The target was a lipid/polyisoprenoid-binding YceI-like domain-containing protein from Rhodohalobacter, possibly a single domain of the full protein. Its binding site was a face of β-strands and the adjoining loops, with hydrophobic, polar and acidic side chains. No binding was measured; all structures and outcomes described here were computed.

Target sequence: MRRITYLIAITWIAGLLTLSCSESSVGNDDLGLGNATFSVSGDVEGSKSGMADFSGFNMNNLYSWDISIHDFDPQTFSLQFMIVSDSEIEQPSTGTYSIGNEPDSDFTASFTDTEDGFDNSVEYSTLFGEYSGTLTITESGSDVIKGTFSFTAGEENFDPEVPNREVSVTNGEFEARPRMQ

Starting binder, a three-helix miniprotein of 68 residues: MEEIFKLIKELKEIKDEEEFFERFFEISEKIKELEENGEEDPYSIRMLKKLLAKVLKKFLRKQQQEQQ

Backbone model:
């Protein structure tokens, strides 16, 4: 009886160790910082990965809630999905959400290229023009939000005579953790 | 409307925390006044609020990174 119990326990421990080795303790998941990956094409080209977090905020009755993704050492991009309201915002549940700037769009999105530093960054968003996409939340809990995304975005330019640069963000996947203060 | 866009663009360049929040509150109050007075349509007001919130979030993120 005790020998059988030890064999079962050893099998479980070996299984856990194998999973741990597969993780290699590399990446943001081990530190509770989240992770995300996506492709960008158009006026910026590449595959990106980074940390992912989420938070709600209120200052002067400007309520916002966002999922933010960025890398570091150095930061080459940031990406954000945001809700803005005049009233408190509850954490979104699972579902498929629209990205855009129409009155009934659920989120706005932005992608900022910081390859050349923060002072030379180029920001692409869905705030101006006919840019849109989809954010799918597949898990929504107090400690984690997971999902997928894709969207198009244009450079924020207030001069209608200058053509905007544009990007397409595709194959987005994320696991976001609560933002640390 | 163009005035507030200019103010938000200038806000993006402010690095000092105290100066940033002073300008942020001023811009926030200007947007509120435009909304209450009906001087701009609801779509334009919502866009200004989204833009202001985005600038704020970027500032807070930068402050966090510089402290680490």
């Amino acid at each position: 009886m005790r020998r059988i119990t030890y064999l079962i326990a050893i099998t479980w421990i070996a299984g856990l160790l194998t999973l741990s080795c597969s993780e290699s303790s590399v990446g943001n998941d081990d530190l509770g910082l989240g992770n995300a990956t996506f492709s960008v094409s158009g006026d910026v080209e590449g595959s990106k990965s980074g940390m992912a977090d989420f938070s709600g905020f209120n200052m002067n009755n400007l309520y916002s809630w966002d999922i933010s993704i960025h890398d570091f050492d150095p930061q080459t991009f940031s990406l954000q999905f945001m809700i803005v309201s005049d009233s408190e915002i509850e954490q979104p549940s699972t579902g498929t959400y629209s990205i855009g700037n129409e009155p009934d769009s659920d989120f706005t999105a932005s992608f900022t290229d910081t390859e050349d530093g923060f002072d030379n960054s180029v920001e692409y968003s869905t705030l101006f023009g006919e840019y849109s996409g989809t954010l799918t939340i597949t898990e929504s809990g107090s400690d984690v939000i997971k999902g997928t995304f894709s969207f198009t975005a244009g450079e924020e330019n207030f001069d209608p005579e200058v053509p905007n640069r544009e990007v397409s963000v595709t194959n987005g996947e994320f696991e976001a953790r609560p933002r640390m203060q | 409307m163009e005035e507030i866009f200019k103010l938000i663009k200038e806000l993006k360049e402010i690095k000092d925390e105290e100066e940033f929040f002073e300008r942020f509150f001023e811009i926030s109050e200007k947007i509120k006044e435009l909304e209450e007075n009906g001087e701009e349509d609801p779509y334009s007001i919502r866009m200004l609020k989204k833009l202001l919130a985005k600038v704020l979030k970027k500032f807070l993120r930068k402050q966090q990174q510089e402290q680490q």

Each round made replacements in the binder and compared the variant with the reference, the best design up to that point.

Round 1 tested K49F in the third helix, where the lysine lay against target Leu62 and formed a salt bridge with target Asp86. The variant was predicted to bind far more weakly and was discarded. It could not be placed confidently on the target. Phenylalanine keeps hydrophobic surface but cannot pair with an aspartate, so the missing charge may have contributed.

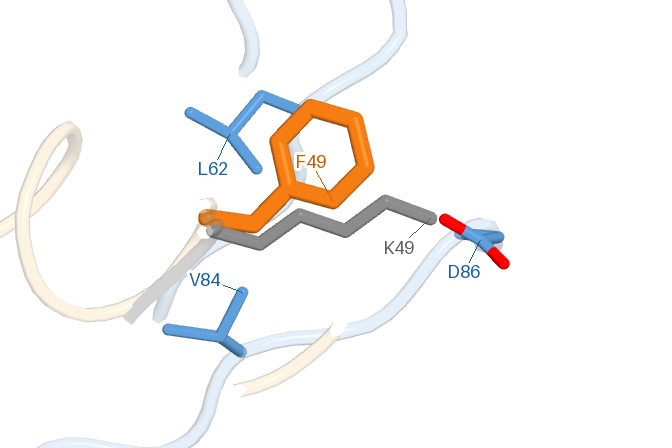
K49F, overlaid on the earlier design's pose, near target Leu62, Val84 and Asp86; in close-ups the old side chain is gray, the new one orange and target residues blue. These views use one predicted model apiece and draw its polar contacts as dashes; the discussion ignores those that don't recur across predictions.

Round 2 made the replacement Q63M, at a third-helix position with no persistent target contact. This design outperformed the start in silico and became the reference. The methionine also stayed clear of the target, so the contacts did not explain the gain; an effect on the helix itself was possible.

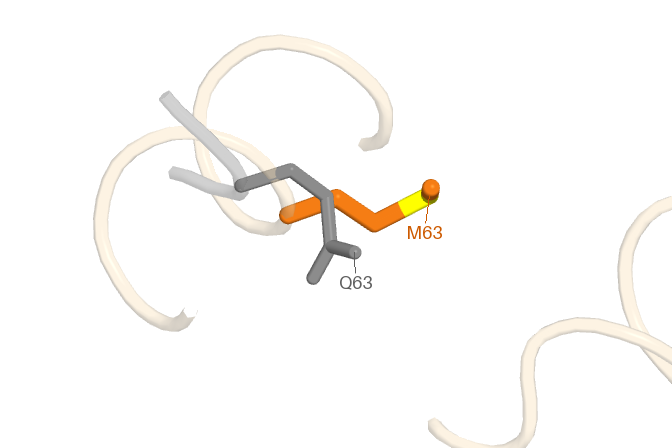
Q63M, with no target residue near enough to be drawn.

Round 3 combined R61F and Q64A. Binder Arg61 had paired with target Asp53 but sat near the like charge of target Arg179, while binder Gln64 only grazed target Met180. Tighter binding was predicted, and both replacements were kept. The phenylalanine rested on target His70 and Gln75, and the alanine had no consistent contact. Aromatic packing and relief of repulsion may have outweighed the lost salt bridge, although neither replacement was tested alone.

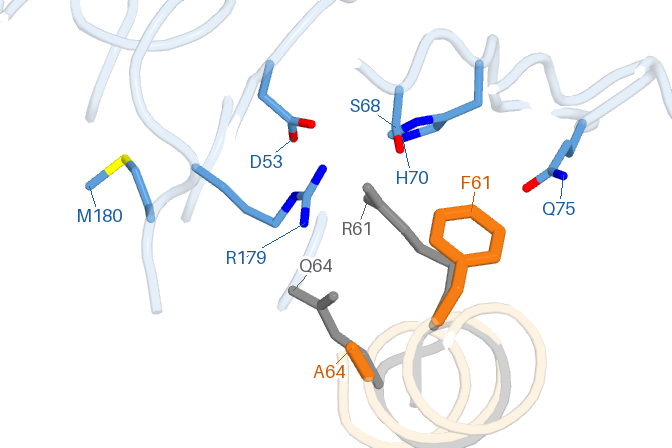
R61F and Q64A with target Asp53, Ser68, His70, Gln75, Arg179 and Met180.

In round 4, L60R altered a leucine that touched target Phe57, and K62R a lysine with no regular partner. The pair outperformed the reference in silico and was carried forward. Binder Arg60 still lay on target Phe57, now close to target Arg179, and binder Arg62 made no steady contact in this comparison. Arginine can stack on an aromatic ring, but with a like charge nearby and the salt bridge from binder Lys57 to target Asp66 lost, the contacts gave no clear reason for the improvement.

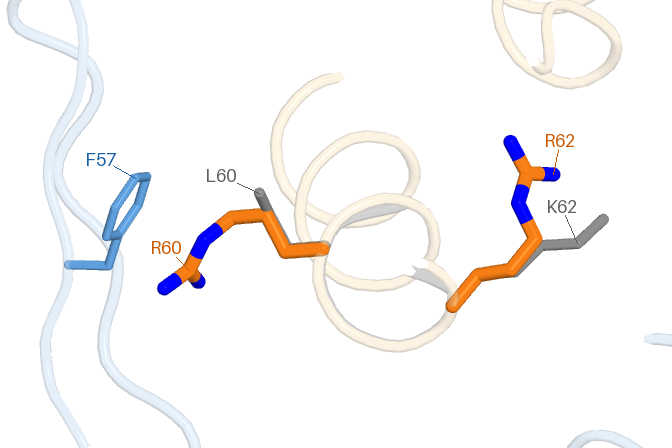
L60R and K62R with target Phe57.

Round 5 introduced K50R. This third-helix lysine lay along target Val84, Thr108 and Leu127 and hydrogen-bonded to target Asn101. The variant underperformed by a wide margin in silico and was dropped. No reliable binding pose emerged, so contacts could not show why a replacement that preserved the charge was so costly in this background.

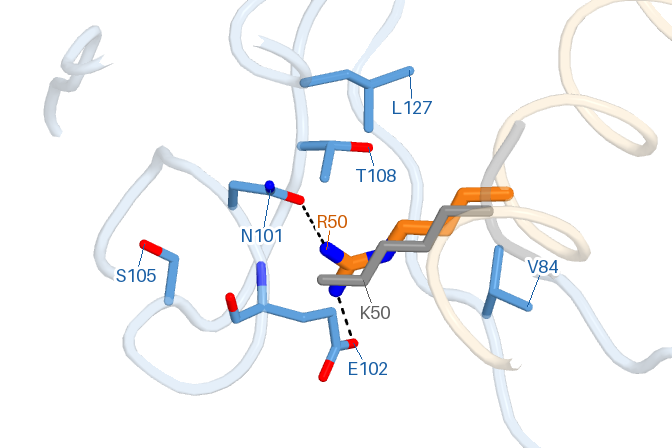
K50R with target Val84, Asn101, Glu102, Ser105, Thr108 and Leu127.

Round 6 paired K57W with Q65V. Binder Lys57 had contacted target Asp66 and Met82 and hydrogen-bonded to target Ser68, close to the positive Arg179. Binder Gln65 had hydrogen-bonded to target Gln75 and touched Phe118. The design was predicted to bind more tightly and became the reference. Tryptophan spread over target Ser68, Gln80 and Met82 and hydrogen-bonded to Asp66, while valine kept the contact with target Phe118. A broad, uncharged ring with a hydrogen-bond donor plausibly suited this partly polar strand surface, though the valine may have shared the credit.

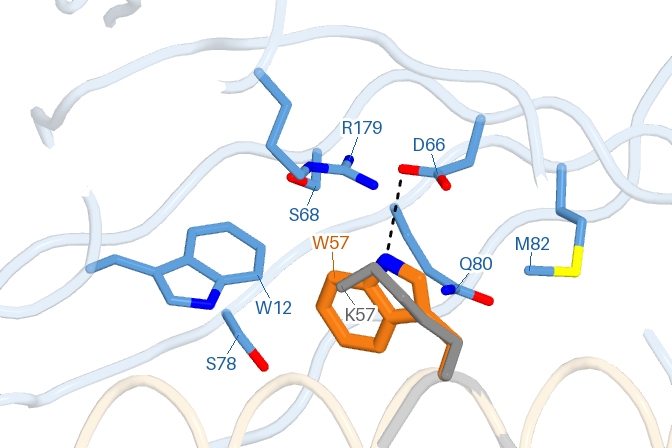
K57W amid target residues including Asp66, Ser68, Gln80, Met82 and Arg179.

Round 7 tested K50S and F61K. Binder Lys50 held its contacts with target Val84, Asn101, Thr108 and Leu127, and binder Phe61 by then covered target His70, Gln75, Ser78 and Phe118. Predicted binding was much weaker, and neither replacement was retained. Both new side chains only brushed the target, and binder Met47 lost touch with target Asn101 and Leu127. Serine was probably too short, and lysine a poor substitute for a flat ring, but their shares of the loss were not separated.

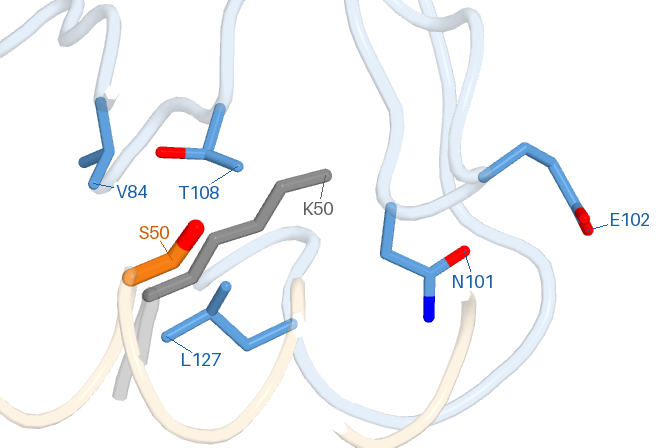
K50S with target Val84, Asn101, Glu102, Thr108 and Leu127.

Round 8 made K32R in the second helix and K58R in the third. Binder Lys32 had hydrogen-bonded to the backbone and side chain of target Asn60; binder Lys58 had hydrogen-bonded to target Thr112 and leaned on Glu123. In silico performance was essentially unchanged, and the reference stood. Binder Arg32 kept just the backbone bond, and Arg58 made only glancing contacts, suggesting that the exact interactions of these lysines were not critical.

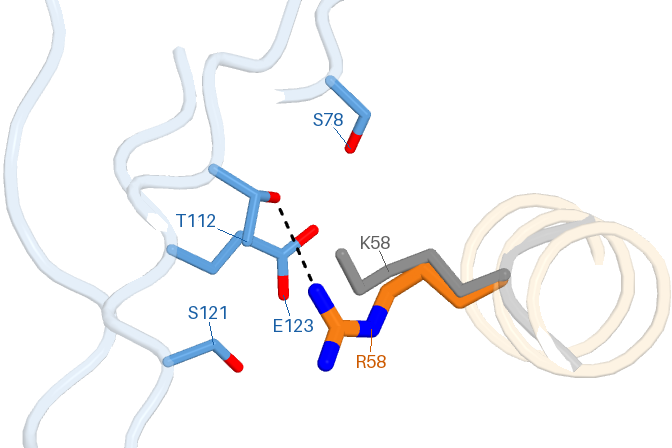
K58R with target Ser78, Thr112, Ser121 and Glu123.

In round 9, K9E changed a first-helix lysine resting on target Phe158, and Y43R a third-helix tyrosine resting on target Pro103. The variant performed on a par with the reference in silico and was not adopted. The arginine kept the proline contact and added a salt bridge to target Glu102. The glutamate scarcely reached target Phe158, however, and binder Lys12 lost its salt bridge to target Glu123, so gains and losses may have cancelled.

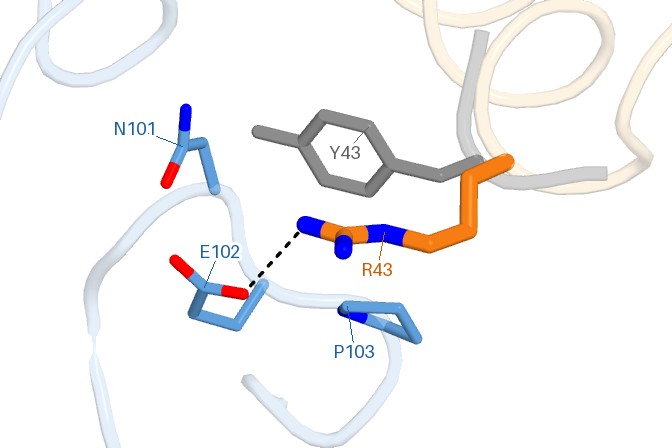
Y43R with target Asn101, Glu102 and Pro103.

Round 10 combined K9E and K50R, replacing the lysine on target Phe158 and the one among target Val84, Asn101, Thr108 and Leu127. Predicted binding was about the same, leaving the reference in place. Binder Glu9 touched target Phe158, and binder Arg50 hydrogen-bonded to the backbone of target Asn101, Glu102 and Ser105, while its contact with Leu127 disappeared. Unlike in round 5, arginine was accommodated, perhaps because the replacements from round 6 had steadied the interface.

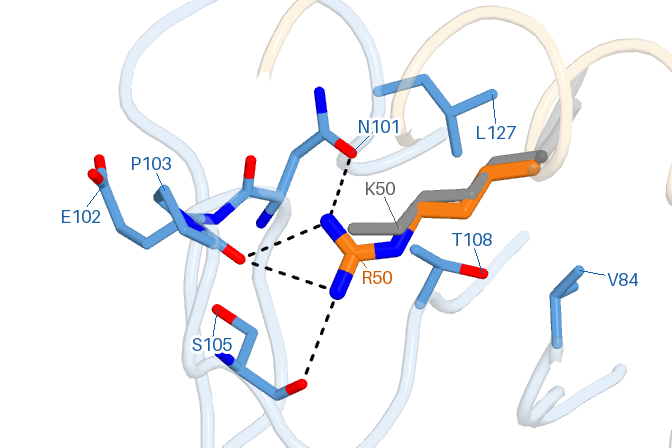
K50R with target residues including Val84, Asn101, Glu102, Ser105 and Leu127.

Round 11 joined K50R, at the same lysine, to M47F, whose methionine lay on target Asn101, Leu127 and Phe128. This design neither outperformed nor underperformed the reference in silico and was set aside. The phenylalanine kept the two hydrophobic partners but not target Asn101. The arginine again bonded to the target's loop backbone, this time also touching Leu127. Extra hydrogen bonds brought no net gain, possibly because they only replaced bonds to water.

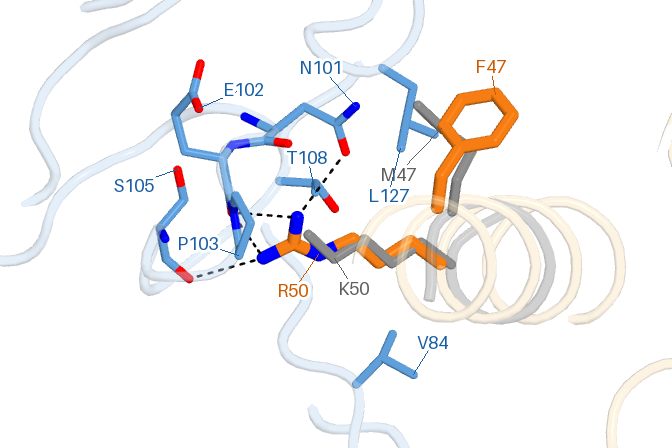
M47F and K50R with target residues including Val84, Asn101, Glu102, Ser105 and Leu127.

Round 12 tested K12R, at a first-helix lysine that formed a salt bridge with target Glu123. No appreciable change in binding was predicted, and the lysine stayed. Arginine paired with target Glu156 instead and lay against Phe158, apparently an even trade between neighboring acidic partners.

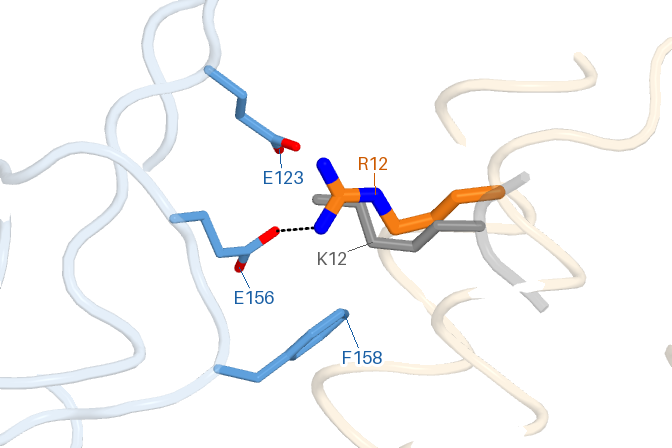
K12R with target Glu123, Glu156 and Phe158.

Round 13 made K49R and A64D. Binder Lys49 contacted target Leu62 and Asp86, and binder Ala64 rested on target Trp12 in the current reference. The variant underperformed in silico and was rejected. Arginine kept the leucine contact but not the salt bridge, aspartate left the tryptophan, and binder Lys32 lost its bonds to target Asn60. Together with round 1, this suggested that lysine was particularly suited to reaching target Asp86, although a charge beside target Trp12 could also have been responsible.

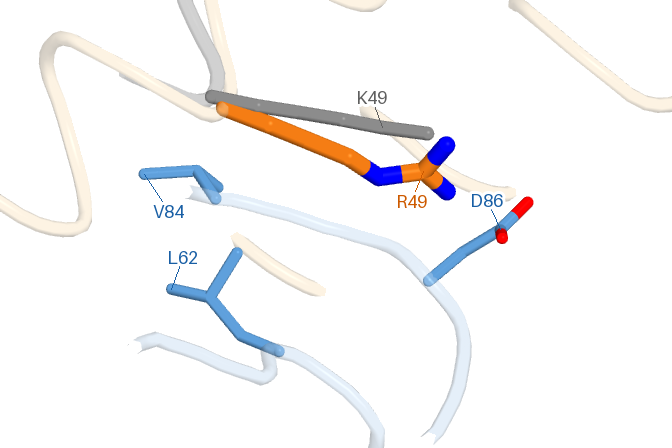
K49R with target Leu62, Val84 and Asp86.

In round 14, L51P replaced a leucine set against target Phe128 and Phe158, and A64G the alanine on target Trp12. Weaker binding was predicted, so both were discarded. Proline made only marginal contact with target Leu127 and Phe128, and glycine had no stable partner. Both residues remove hydrophobic surface and tend to destabilize helices, and either effect could have accounted for the decline.

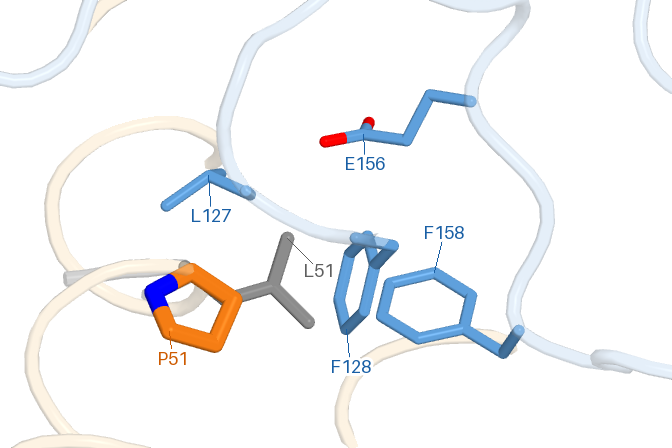
L51P with target Leu127, Phe128, Glu156 and Phe158.

Round 15 combined A53V and R62M. Binder Ala53 sat against target Leu62 and Val84, while binder Arg62, in this reference, lay on target Phe118 and paired with Asp119. The variant was predicted to bind more weakly and was not kept. Valine added a contact with target Met82, but binder Phe24 and Leu52 came away from target Leu62, and the new methionine engaged nothing consistently. Crowding by the branched valine, loss of the salt bridge, or both were likely causes.

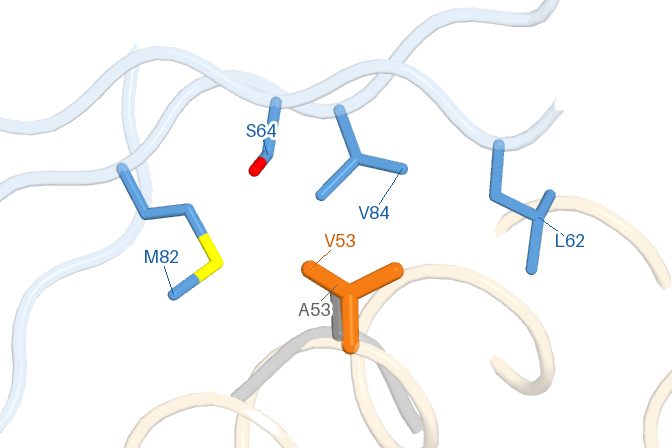
A53V with target Leu62, Ser64, Met82 and Val84.

Round 16 tested F21W and W57S. Binder Phe21, in the second helix, touched target Met59, and binder Trp57 covered target Ser68, Gln80 and Met82 while bonding to Asp66. The design underperformed severely in silico and was discarded. Serine hydrogen-bonded to target Asp66, Ser68 and Gln80 but lost the ring's packing. Binder Trp21 and Phe24 moved from target Met59 to Phe57, and binder Lys32 released target Asn60. Small polar contacts probably could not replace the buried ring, though the rearranged second helix may also have been costly.

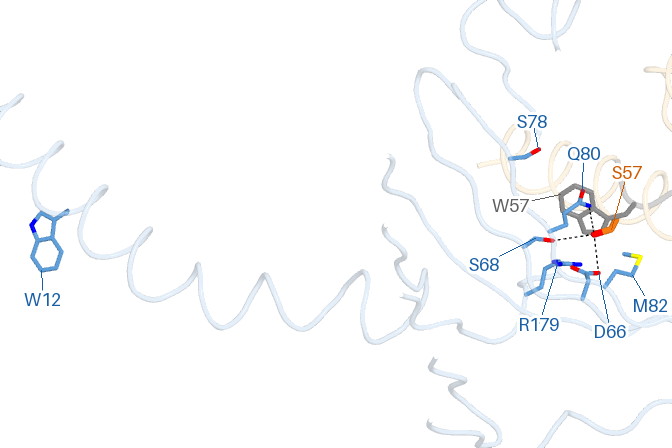
W57S amid target residues including Asp66, Ser68, Gln80 and Met82.

Round 17 made K54W and K58R. Binder Lys54 formed salt bridges with target Glu123 and Glu156 and touched Leu127; binder Lys58 contacted target Thr112 and Glu123. Predicted binding was comparable to that of the reference, which was retained. Tryptophan hydrogen-bonded to target Ser110 and lay against Glu123, while the arginine took up a salt bridge with that glutamate, which may have compensated for the lost lysine charge.

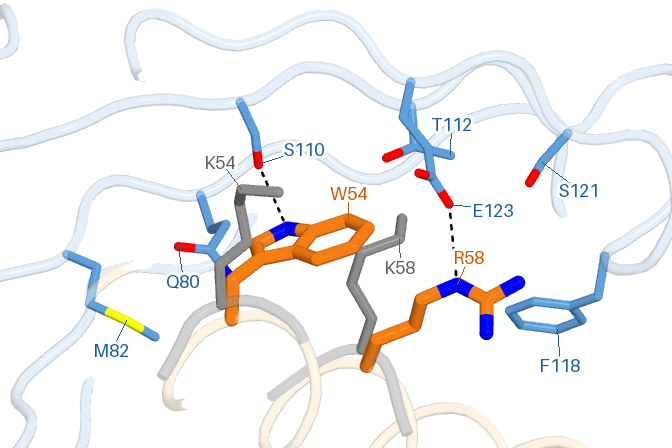
K54W and K58R with target residues including Ser110, Thr112 and Glu123.

The best design overall was the reference from round 6, carrying K57W, L60R, R61F, K62R, Q63M, Q64A and Q65V. It was predicted to bind far more tightly than the start, with a confidently modelled interface.

Final sequence: MEEIFKLIKELKEIKDEEEFFERFFEISEKIKELEENGEEDPYSIRMLKKLLAKVLWKFRFRMAVEQQ

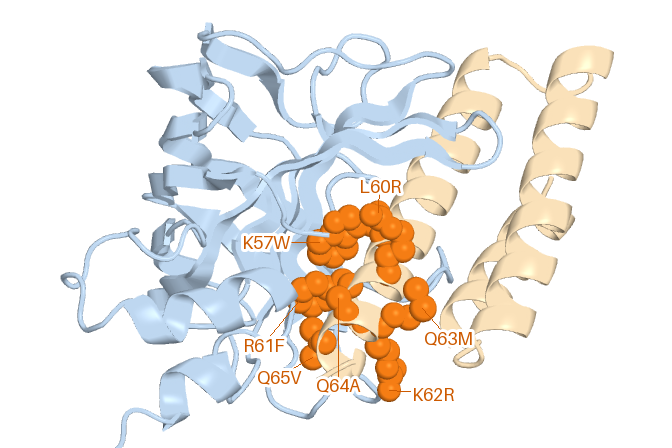
The final complex, with the target pale blue, the binder pale orange and side chains that differ from the start as orange spheres.

Overall, the predictions favored a binder whose intact third helix carried most of the interface, with support largely from paired replacements. The preferred side chains were tryptophan at binder position 57, over target Asp66, Ser68, Gln80 and Met82, and phenylalanine at 61, against target His70 and Phe118. Lysine was favored at binder position 49 for target Asp86, and a long basic residue at 50 for the target's Asn101 loop, with arginine tolerated only in later backgrounds. The best design also kept alanine at 53 and 64, leucine at 51 against target Phe128 and Phe158, arginine at 62 for target Asp119, and second-helix phenylalanines on target Met59.

Binder positions 9, 12, 32, 43, 47, 54 and 58 accepted the alternatives tried without predicted benefit. The predictions disfavored variants that shortened the side chains at binder positions 50 or 57, gave up the ring at 61, enlarged position 53, lost the salt bridges to target Asp86 or Asp119, or put proline and glycine into the third helix.